Designing an antibody Fv against a TusA family sulfurtransferase

The target, a sulfurtransferase TusA family protein: MDVEELKNLKPDLVVDARGQSCPGPMLEAKKALTKVPAGGILEVLSSDKGTRRDLPALCKKMGHEFLGYIEEGGYDRLFVRKKK

The starting antibody Fv: VH: EVQLVESGGGLVKPGGSLRLSCAASGFTFSNYYMHWVRQTPEKRLEWVATITPIFDLEYFPDSVKGRFTISRDNAKNSLYLQMNSLRAEDTAVYYCARSAFIDGKYYYNAMGVWGQGTTVTVSS VL: DIVMTQTPLSLSVTPGQPASISCKSSQRLDDSDGDAYLNWYLQKPGQSPQLLIYYASNRFSGVPDRFSGSGSGTDFTLKISRVEAEDVGVYYCMQVSQDTDTFGGGTKVEIK

The predicted pose of the binder on its target:
């Protein structure tokens, strides 16, 4: 998804993991996914650059969809669709 | 005294398999990205594999994808590289490396600590 | 994969003189925040590689200030202001920006 499409998403849950170093943002993202309904959208806020690579890989491993991310200066807004 | 000690290198025939180990000490192993990097006889450095601190997410270049598996055992402070279907071009010194920790931050893509290496020779 | 090209292949330097090593990438290595995902390593004779510079310009812990990195986009430089005997070895750049990590071919630094 492009940046404008991502900005128009309405997330079902937002987890703020800014200021956490690895592995904090990934752990928070996985915990938050248990609270998201099937088909729902999770937004993750992360200041850790590793999350850009690792969250898509986690989504693939878990069977979820990584939709993309938005750079916000100093942190990212990362979006996941929970499939099941 | 952060240390990484590789082992398991040796001589193996093409098509064979070998398992490398890396014993880590002096740091909290479970907090770090771990890597394998190899150095060919021509002295080229090649990144081989990365594994995340948690959830065991694995990354490989196309040259080894499908043939190599990286794993870790955080309880034993150990990193592993399983190499299958070995080829002559896999001949190298294999280094275990740990991500950098600088001023309270982890840099997943900077390798701040390296082992001494273990030699793998693939030859008929 | 991103191709990394280092020049020169080797340098022979009089002790106390400066040295400069170039690393060029086939794609940009910086993001919108201006961080450039390029690291420099030194491998001294008989030793494992060691990190010198991370993210183009930041010295790793314990690295002398005679080492400096610069550059952005696709063009990067490592400079040694005054080469010492302990600086001999092979210098490698490494891009760490995307899907795969790749090293440059190396630059050997020797003392005249």
């Amino acid at each position: 998804m492009d940046v404008e499409e991502l900005k128009n998403l309405k997330p079902d849950l937002v987890v703020d993991a800014r200021g956490q170093s690895c592995p904090g943002p990934m752990l928070e993202a996985k915990k938050a996914l248990t609270k998201v309904p099937a088909g729902g959208i999770l937004e993750v806020l992360s200041s850790d650059k590793g999350t850009r690579r690792d969250l898509p890989a986690l989504c693939k491993k878990m069977g979820h969809e990584f939709l993309g991310y938005i750079e916000e200066g100093g942190y990212d807004r990362l979006f996941v669709r929970k499939k099941k | 005294e952060v240390q990484l000690v590789e082992s398991g290198g040796g001589l193996v025939k093409p098509g064979g398999s070998l398992r490398l180990s890396c014993a880590a000490s002096g740091f909290t192993f479970s907090n770090y990205y771990m890597h394998w990097v190899r150095q060919t006889p021509e002295k080229r450095l090649e990144w081989v594999a990365t594994i995340t601190p948690i959830f065991d997410l694995e990354y490989f270049p196309d040259s080894v994808k499908g043939r190599f598996t990286i794993s870790r055992d955080n309880a034993k402070n150990s990193l592993y590289l399983q190499m299958n279907s070995l080829r002559a071009e896999d001949t190298a010194v294999y280094y275990c490396a740990r991500s950098a920790f600088i001023d309270g931050k982890y840099y997943y893509n900077a390798m701040g600590v390296w082992g001494q290496g273990t030699t793998v020779t693939v030859s008929s | 994969d991103i191709v990394m090209t280092q020049t020169p292949l080797s340098l022979s330097v009089t002790p106390g003189q400066p040295a400069s090593i170039s690393c060029k990438s086939s794609q940009r290595l910086d993001d919108s925040d201006g961080d450039a995902y390029l690291n420099w390593y030194l491998q001294k004779p008989g030793q494992s590689p060691q990190l010198l510079i991370y993210y183009a310009s930041n010295r790793f812990s314990g690295v002398p200030d005679r080492f400096s990195g610069s550059g952005s986009g696709t063009d990067f430089t490592l400079k040694i202001s005054r080469v010492e005997a302990e600086d001999v070895g092979v210098y490698y750049c490494m891009q760490v920006s995307q899907d795969t990590d790749t090293f440059g071919g190396g630059t050997k630094v020797e003392i005249k």

The site spans helices and their neighboring loops and strands. The heavy chain covers a largely hydrophobic patch formed by target C22, P23, M26, L27, A57 and L58, bordered by charged K30, R53, D54 and K61. The light chain's CDR-L1 loop meets target K49, R52 and E71.

Numbering is sequential along each chain, and each step modifies the reference, meaning the best design so far. All structures and effects come from computational prediction rather than measurement.

Step 1. Heavy-chain Y33M, F55E and Y59D with light-chain D33W are likely to be very detrimental to binding relative to the reference. Both original tyrosines hydrogen-bond to target D54, heavy-chain F55 lies on the hydrophobic patch, and light-chain D33 forms a salt bridge with target K49. The variant has no reliable placement on the target, so the blame cannot be divided.

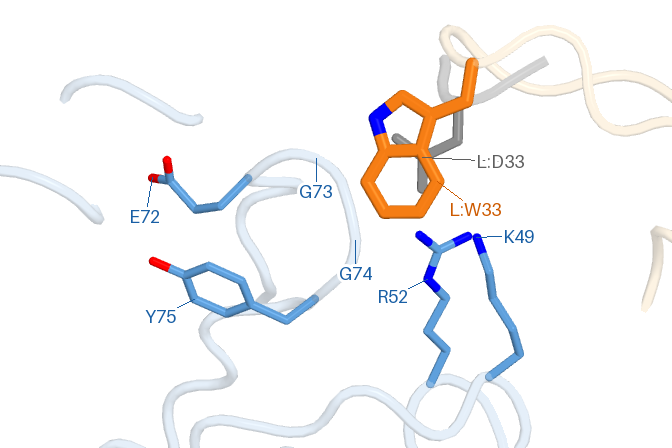
Light-chain D33W overlaid on the earlier pose near target K49 and R52, with the old side chain gray, the new one orange and target residues blue. In every panel, a dashed line is a polar contact in that particular model; some don't hold up in repeat predictions, and the text doesn't count them.

Step 2. When heavy-chain Y33R and L57H and light-chain D33W and Y37L enter the reference, predicted binding declines sharply. The original residues hydrogen-bond to target D54 and K49, and heavy-chain L57 rests against target D54, A57 and L58. Disturbing both regions may be too much, though no dependable pose shows what the new residues do.

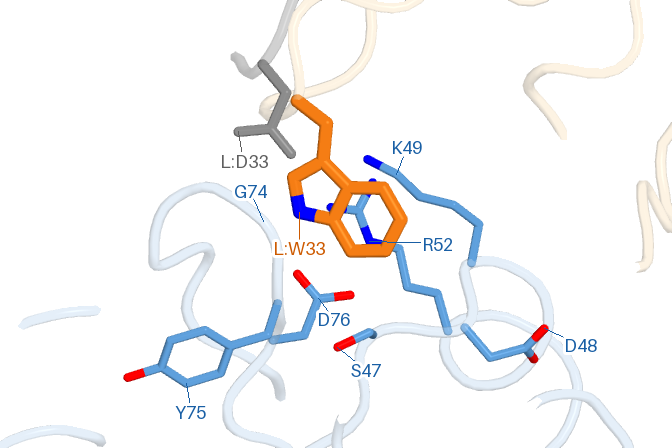
Light-chain D33W overlaid on the earlier pose beside target K49, R52 and D76.

Step 3. Heavy-chain T52S, I54W and F55E with light-chain D33Q leave predicted binding basically where it is, and the reference stays. In the heavy chain, S52 remains marginal, W54 extends its reach to target M26 and K30, and E55 trades some hydrophobic packing for salt bridges to target K30 and K61. Light-chain Q33 exchanges a salt bridge for hydrogen bonds, including ones to target K49, R52 and D76. Gains and losses may cancel.

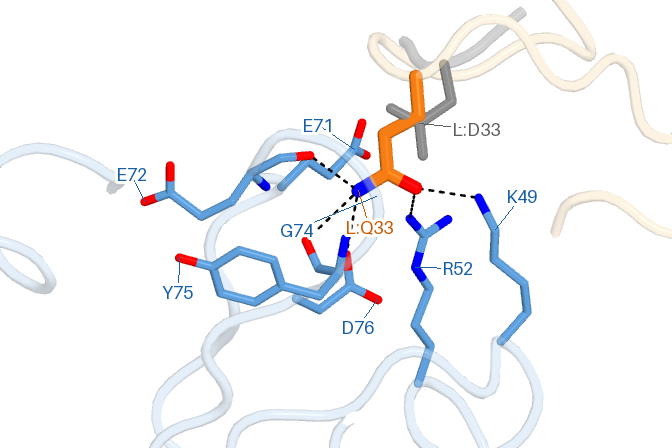
Light-chain D33Q among target K49, R52, E71 and D76.

Step 4. Swapping in heavy-chain D56N and Y108V with light-chain D31A and D33E is expected to leave a weaker binder. Heavy-chain V108 touches target C22 and G50 but gives up the ring's packing against target K49 and R53, while heavy-chain position 56 stays peripheral. The light-chain replacements remove salt bridges to target K49 and R52, with E33 meeting target G74 instead. A looser hold on these basic residues is a plausible cause.

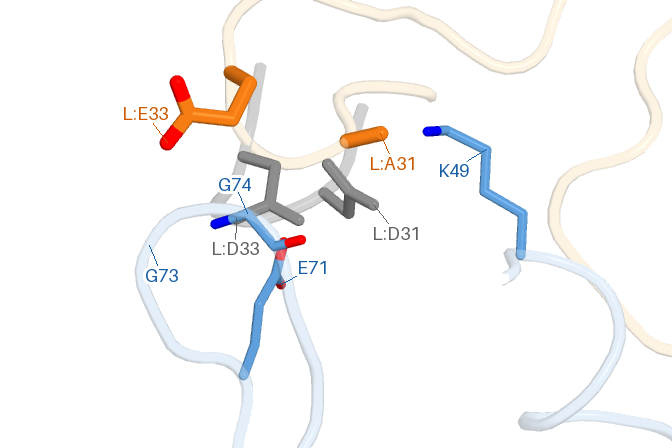
Light-chain D33E and D31A near target K49, E71 and G74, with the old binder overlaid on the new pose.

Step 5. Heavy-chain F55M and Y108F seem to matter little for predicted binding, and neither is kept. The methionine retains contact with target K30 and L58 while shifting from target M26 and L27 toward K61 and M62. The new phenylalanine covers target K49, G50 and R53 just as tyrosine does, suggesting that the ring matters more than the hydroxyl in this design.

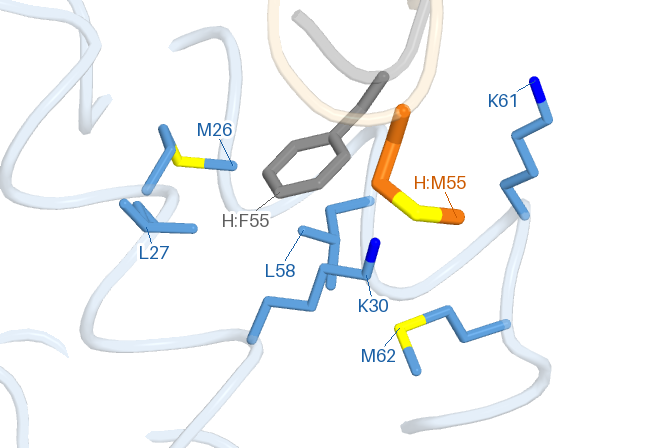
Heavy-chain F55M with target K30, L58, K61 and M62.

Step 6. With heavy-chain T52K and light-chain D33Y, interaction with the target is predicted to be strongly disfavored. A small threonine that only brushes target D54 becomes a long, charged lysine, and an aspartate paired with target K49 becomes a bulky ring. Either could crowd the interface, but there is no trustworthy pose to confirm it.

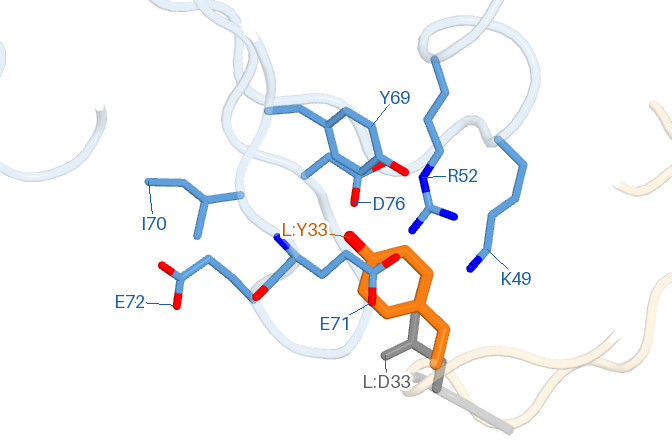
Light-chain D33Y overlaid on the earlier pose near target K49, R52 and E71.

Step 7. Heavy-chain T50Y and Y108P are likely to be detrimental to modelled binding. Heavy-chain Y50 packs against and hydrogen-bonds to target R53, which threonine hardly reaches. The proline, however, touches only target C22, abandoning target K49, G50 and R53. Losing the ring, or constraining the loop, may outweigh the gain.

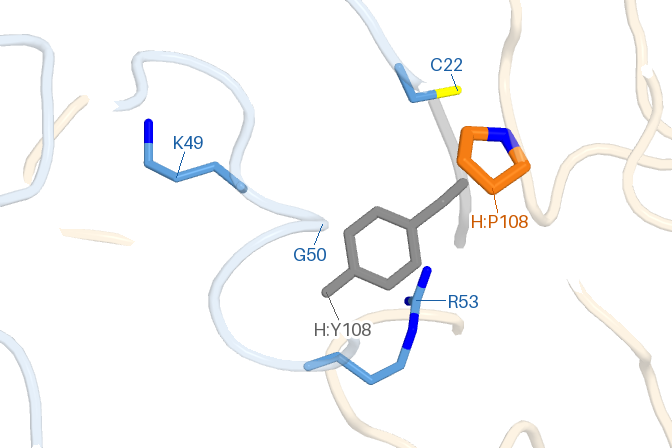
Heavy-chain Y108P with target C22, K49, G50 and R53.

Step 8. When heavy-chain I54L and light-chain D33T are introduced, predicted binding improves, and this variant becomes the reference. The leucine keeps contact with target P23 but loses target L27. The threonine gives up the salt bridge to target K49 and settles against target G74, removing a negative charge from beside target E71. Relief of that repulsion may help, as may new contacts from heavy-chain P53 to target P23 and heavy-chain Y106 to target S21.

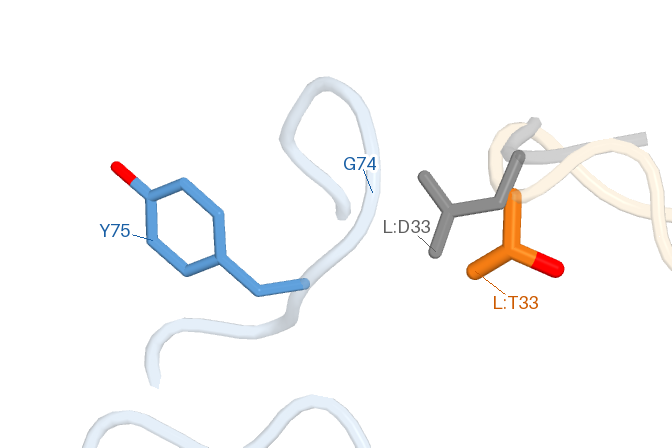
Light-chain D33T beside target G74 and Y75, with the old binder overlaid on the new pose.

Step 9. Heavy-chain Y106S and light-chain S32N push predicted binding downward. Heavy-chain position 106 loses its backbone hydrogen bond to target S21 and now only grazes the surface. Light-chain N32 preserves serine's contacts with target E71 but lacks its hydrogen bond to the backbone of target E72. Either loss could be responsible.

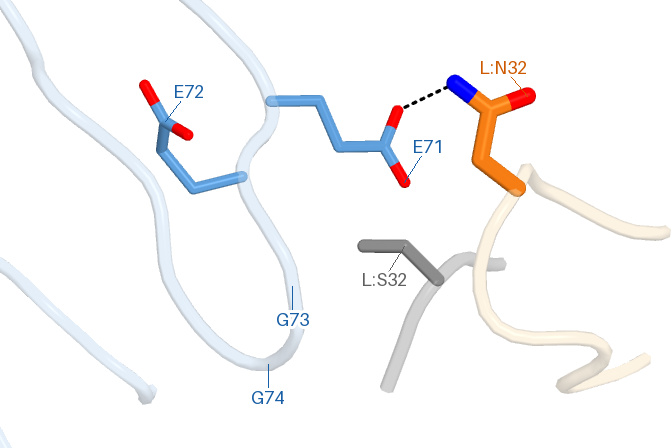
Light-chain S32N beside target E71, E72, G73 and G74.

Step 10. Swapping in heavy-chain Y33F and F55Y is expected to leave a much weaker binder, with no convincing pose. The first replacement deletes the hydroxyl that bonds to target D54, and the second adds one to a ring lying against target M26, K30 and L58. Stranding an aspartate and burying a polar group can both be costly, and this pair does not separate them.

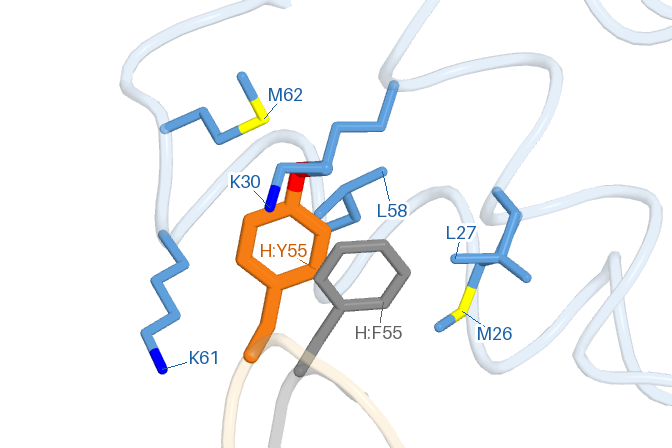
Heavy-chain F55Y with target M26, L27, K30 and L58.

Step 11. Heavy-chain K105R and Y108R with light-chain D31E and S32I seem to hurt predicted binding badly. Heavy-chain R108 puts a positive charge where a ring lies against target K49 and R53, and light-chain I32 cannot make serine's side-chain hydrogen bonds to target E71 and E72. Both are reasonable suspects, but the variant's placement is too uncertain to reveal its contacts.

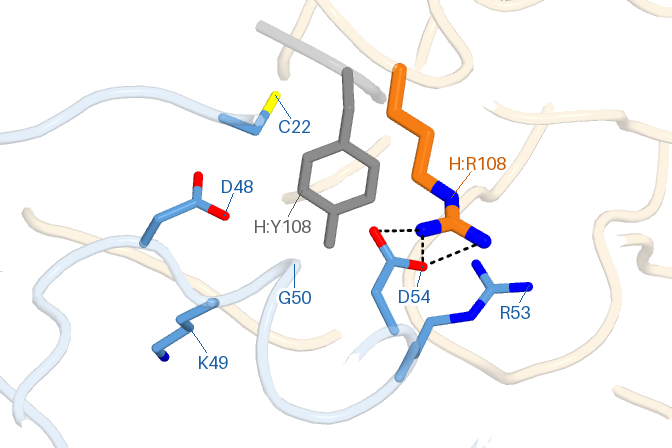
Heavy-chain Y108R with target K49, G50 and R53.

Step 12. With heavy-chain Y59F and N109D, interaction with the target is predicted to be favored, and both replacements join the reference. Heavy-chain F59 loses its hydrogen bonds to target R53 and D54 but packs against both, along with target A57. Heavy-chain D109 turns a position without steady contact into a salt bridge to target K49, which also gains hydrogen bonds from heavy-chain Y108 and the backbone of light-chain V96, while losing one from light-chain S97. A better setting for this lysine plausibly explains the gain.

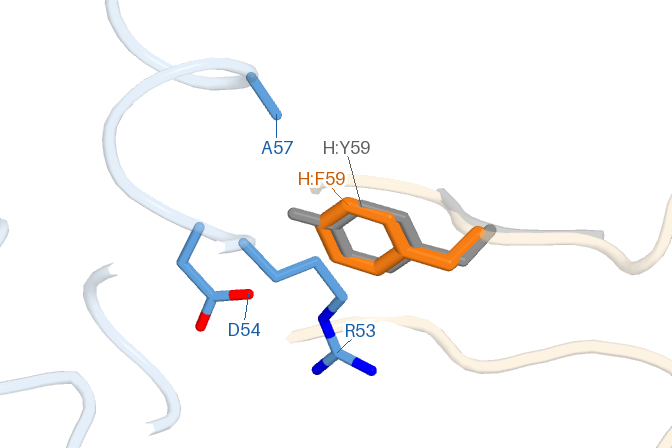
Heavy-chain Y59F beside target R53, D54 and A57.

Step 13. Heavy-chain D109N and light-chain S32R are likely to be very detrimental to modelled binding. The reversion removes the salt bridge to target K49, and the hydrogen bonds from heavy-chain Y108 and light-chain V96 disappear too. Light-chain R32 still engages target E71 but loses the bond to target E72. This fits an important role for the salt bridge, although the arginine may share the blame.

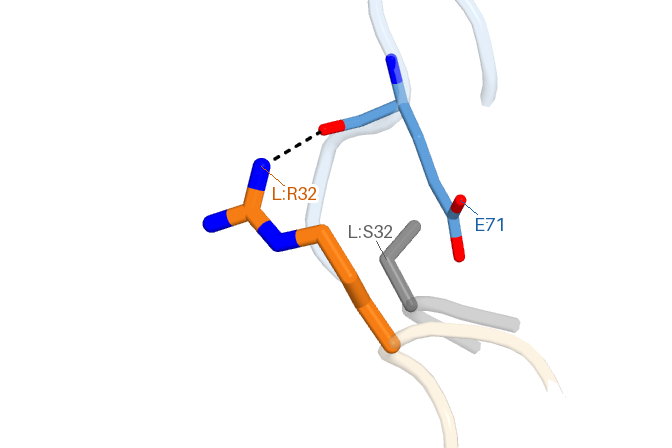
Light-chain S32R beside target E71, with the old binder overlaid on the new pose.

Step 14. When heavy-chain L57D and light-chain D31R are introduced, predicted binding falls steeply and no reliable pose emerges. Arginine might seem to suit a position near target E71. The aspartate, though, replaces a leucine packed against target D54, A57 and L58, and may both sacrifice hydrophobic contact and bring two negative charges together.

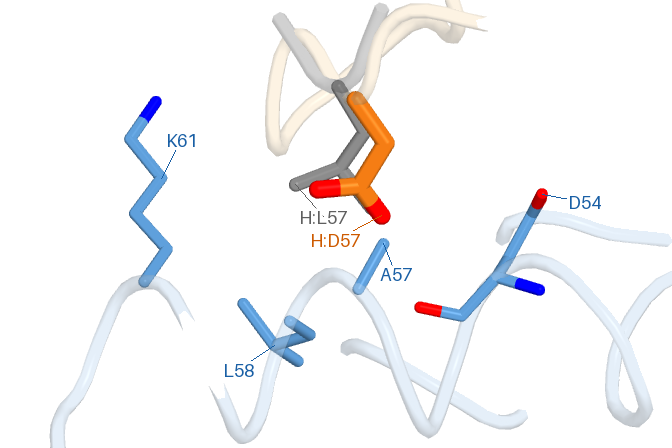
Heavy-chain L57D overlaid on the earlier pose near target D54, A57 and L58.

Step 15. Heavy-chain T52S, K105R and M111L with light-chain T33N push predicted binding upward, and all are kept. Heavy-chain R105 retains lysine's packing against target S21 and adds a salt bridge to target D48 and a hydrogen bond to the backbone of target G19. Light-chain N33 stays against target G74 and adds hydrogen bonds to the backbone of target G74 and Y75. These bonds may explain the gain, but no replacement is tested alone. Heavy-chain positions 52 and 111 have little or no target contact before or after.

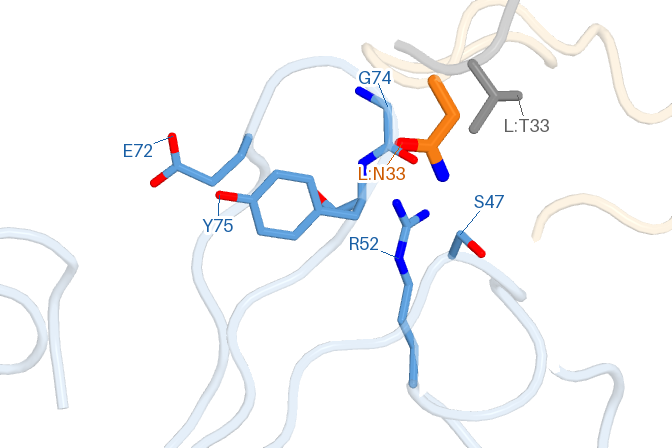
Light-chain T33N with target R52, E72, G74 and Y75.

The design from step 15 is the best overall and is predicted to bind far better than the start. It carries heavy-chain T52S, I54L, Y59F, K105R, N109D and M111L, plus light-chain D33N.

The final design: VH: EVQLVESGGGLVKPGGSLRLSCAASGFTFSNYYMHWVRQTPEKRLEWVATISPLFDLEFFPDSVKGRFTISRDNAKNSLYLQMNSLRAEDTAVYYCARSAFIDGRYYYDALGVWGQGTTVTVSS VL: DIVMTQTPLSLSVTPGQPASISCKSSQRLDDSNGDAYLNWYLQKPGQSPQLLIYYASNRFSGVPDRFSGSGSGTDFTLKISRVEAEDVGVYYCMQVSQDTDTFGGGTKVEIK

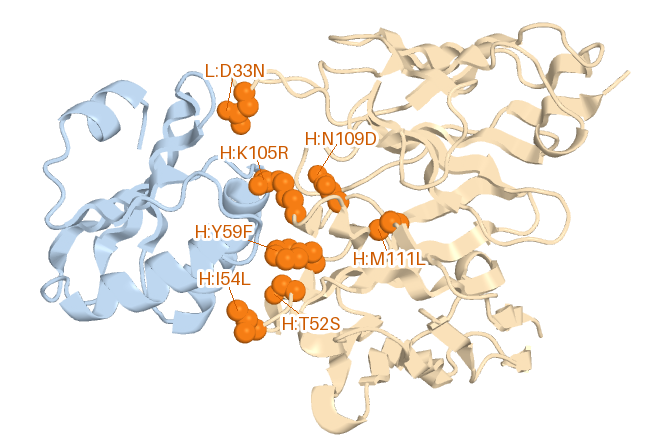
The final complex, with the target pale blue, the binder pale orange and side chains that differ from the start as orange spheres.

Over the target's helical patch, the predictions favor a hydrophobic CDR-H2 surface of heavy-chain P53, L54, F55, L57 and F59, with heavy-chain Y33 hydrogen-bonding to target D54. Heavy-chain positions 54 and 55 allow some variety, whereas every variant that replaces heavy-chain Y33 or L57 fares far worse, always alongside other replacements.

In CDR-H3, they favor complementary charges, with heavy-chain R105 facing target D48 and heavy-chain D109 facing target K49. They also favor keeping heavy-chain Y106 by target S21 and an aromatic ring at heavy-chain position 108 against target G50 and R53.

In CDR-L1, they favor neutral polar side chains along target E71 to Y75: serine at light-chain position 32 and asparagine or threonine at 33. As far as combined replacements can show, the choices to avoid are bulky aromatics at light-chain 33, larger residues at light-chain 32, polar residues at heavy-chain 57, and loss of either the heavy-chain Y33 hydroxyl or the ring at heavy-chain 108.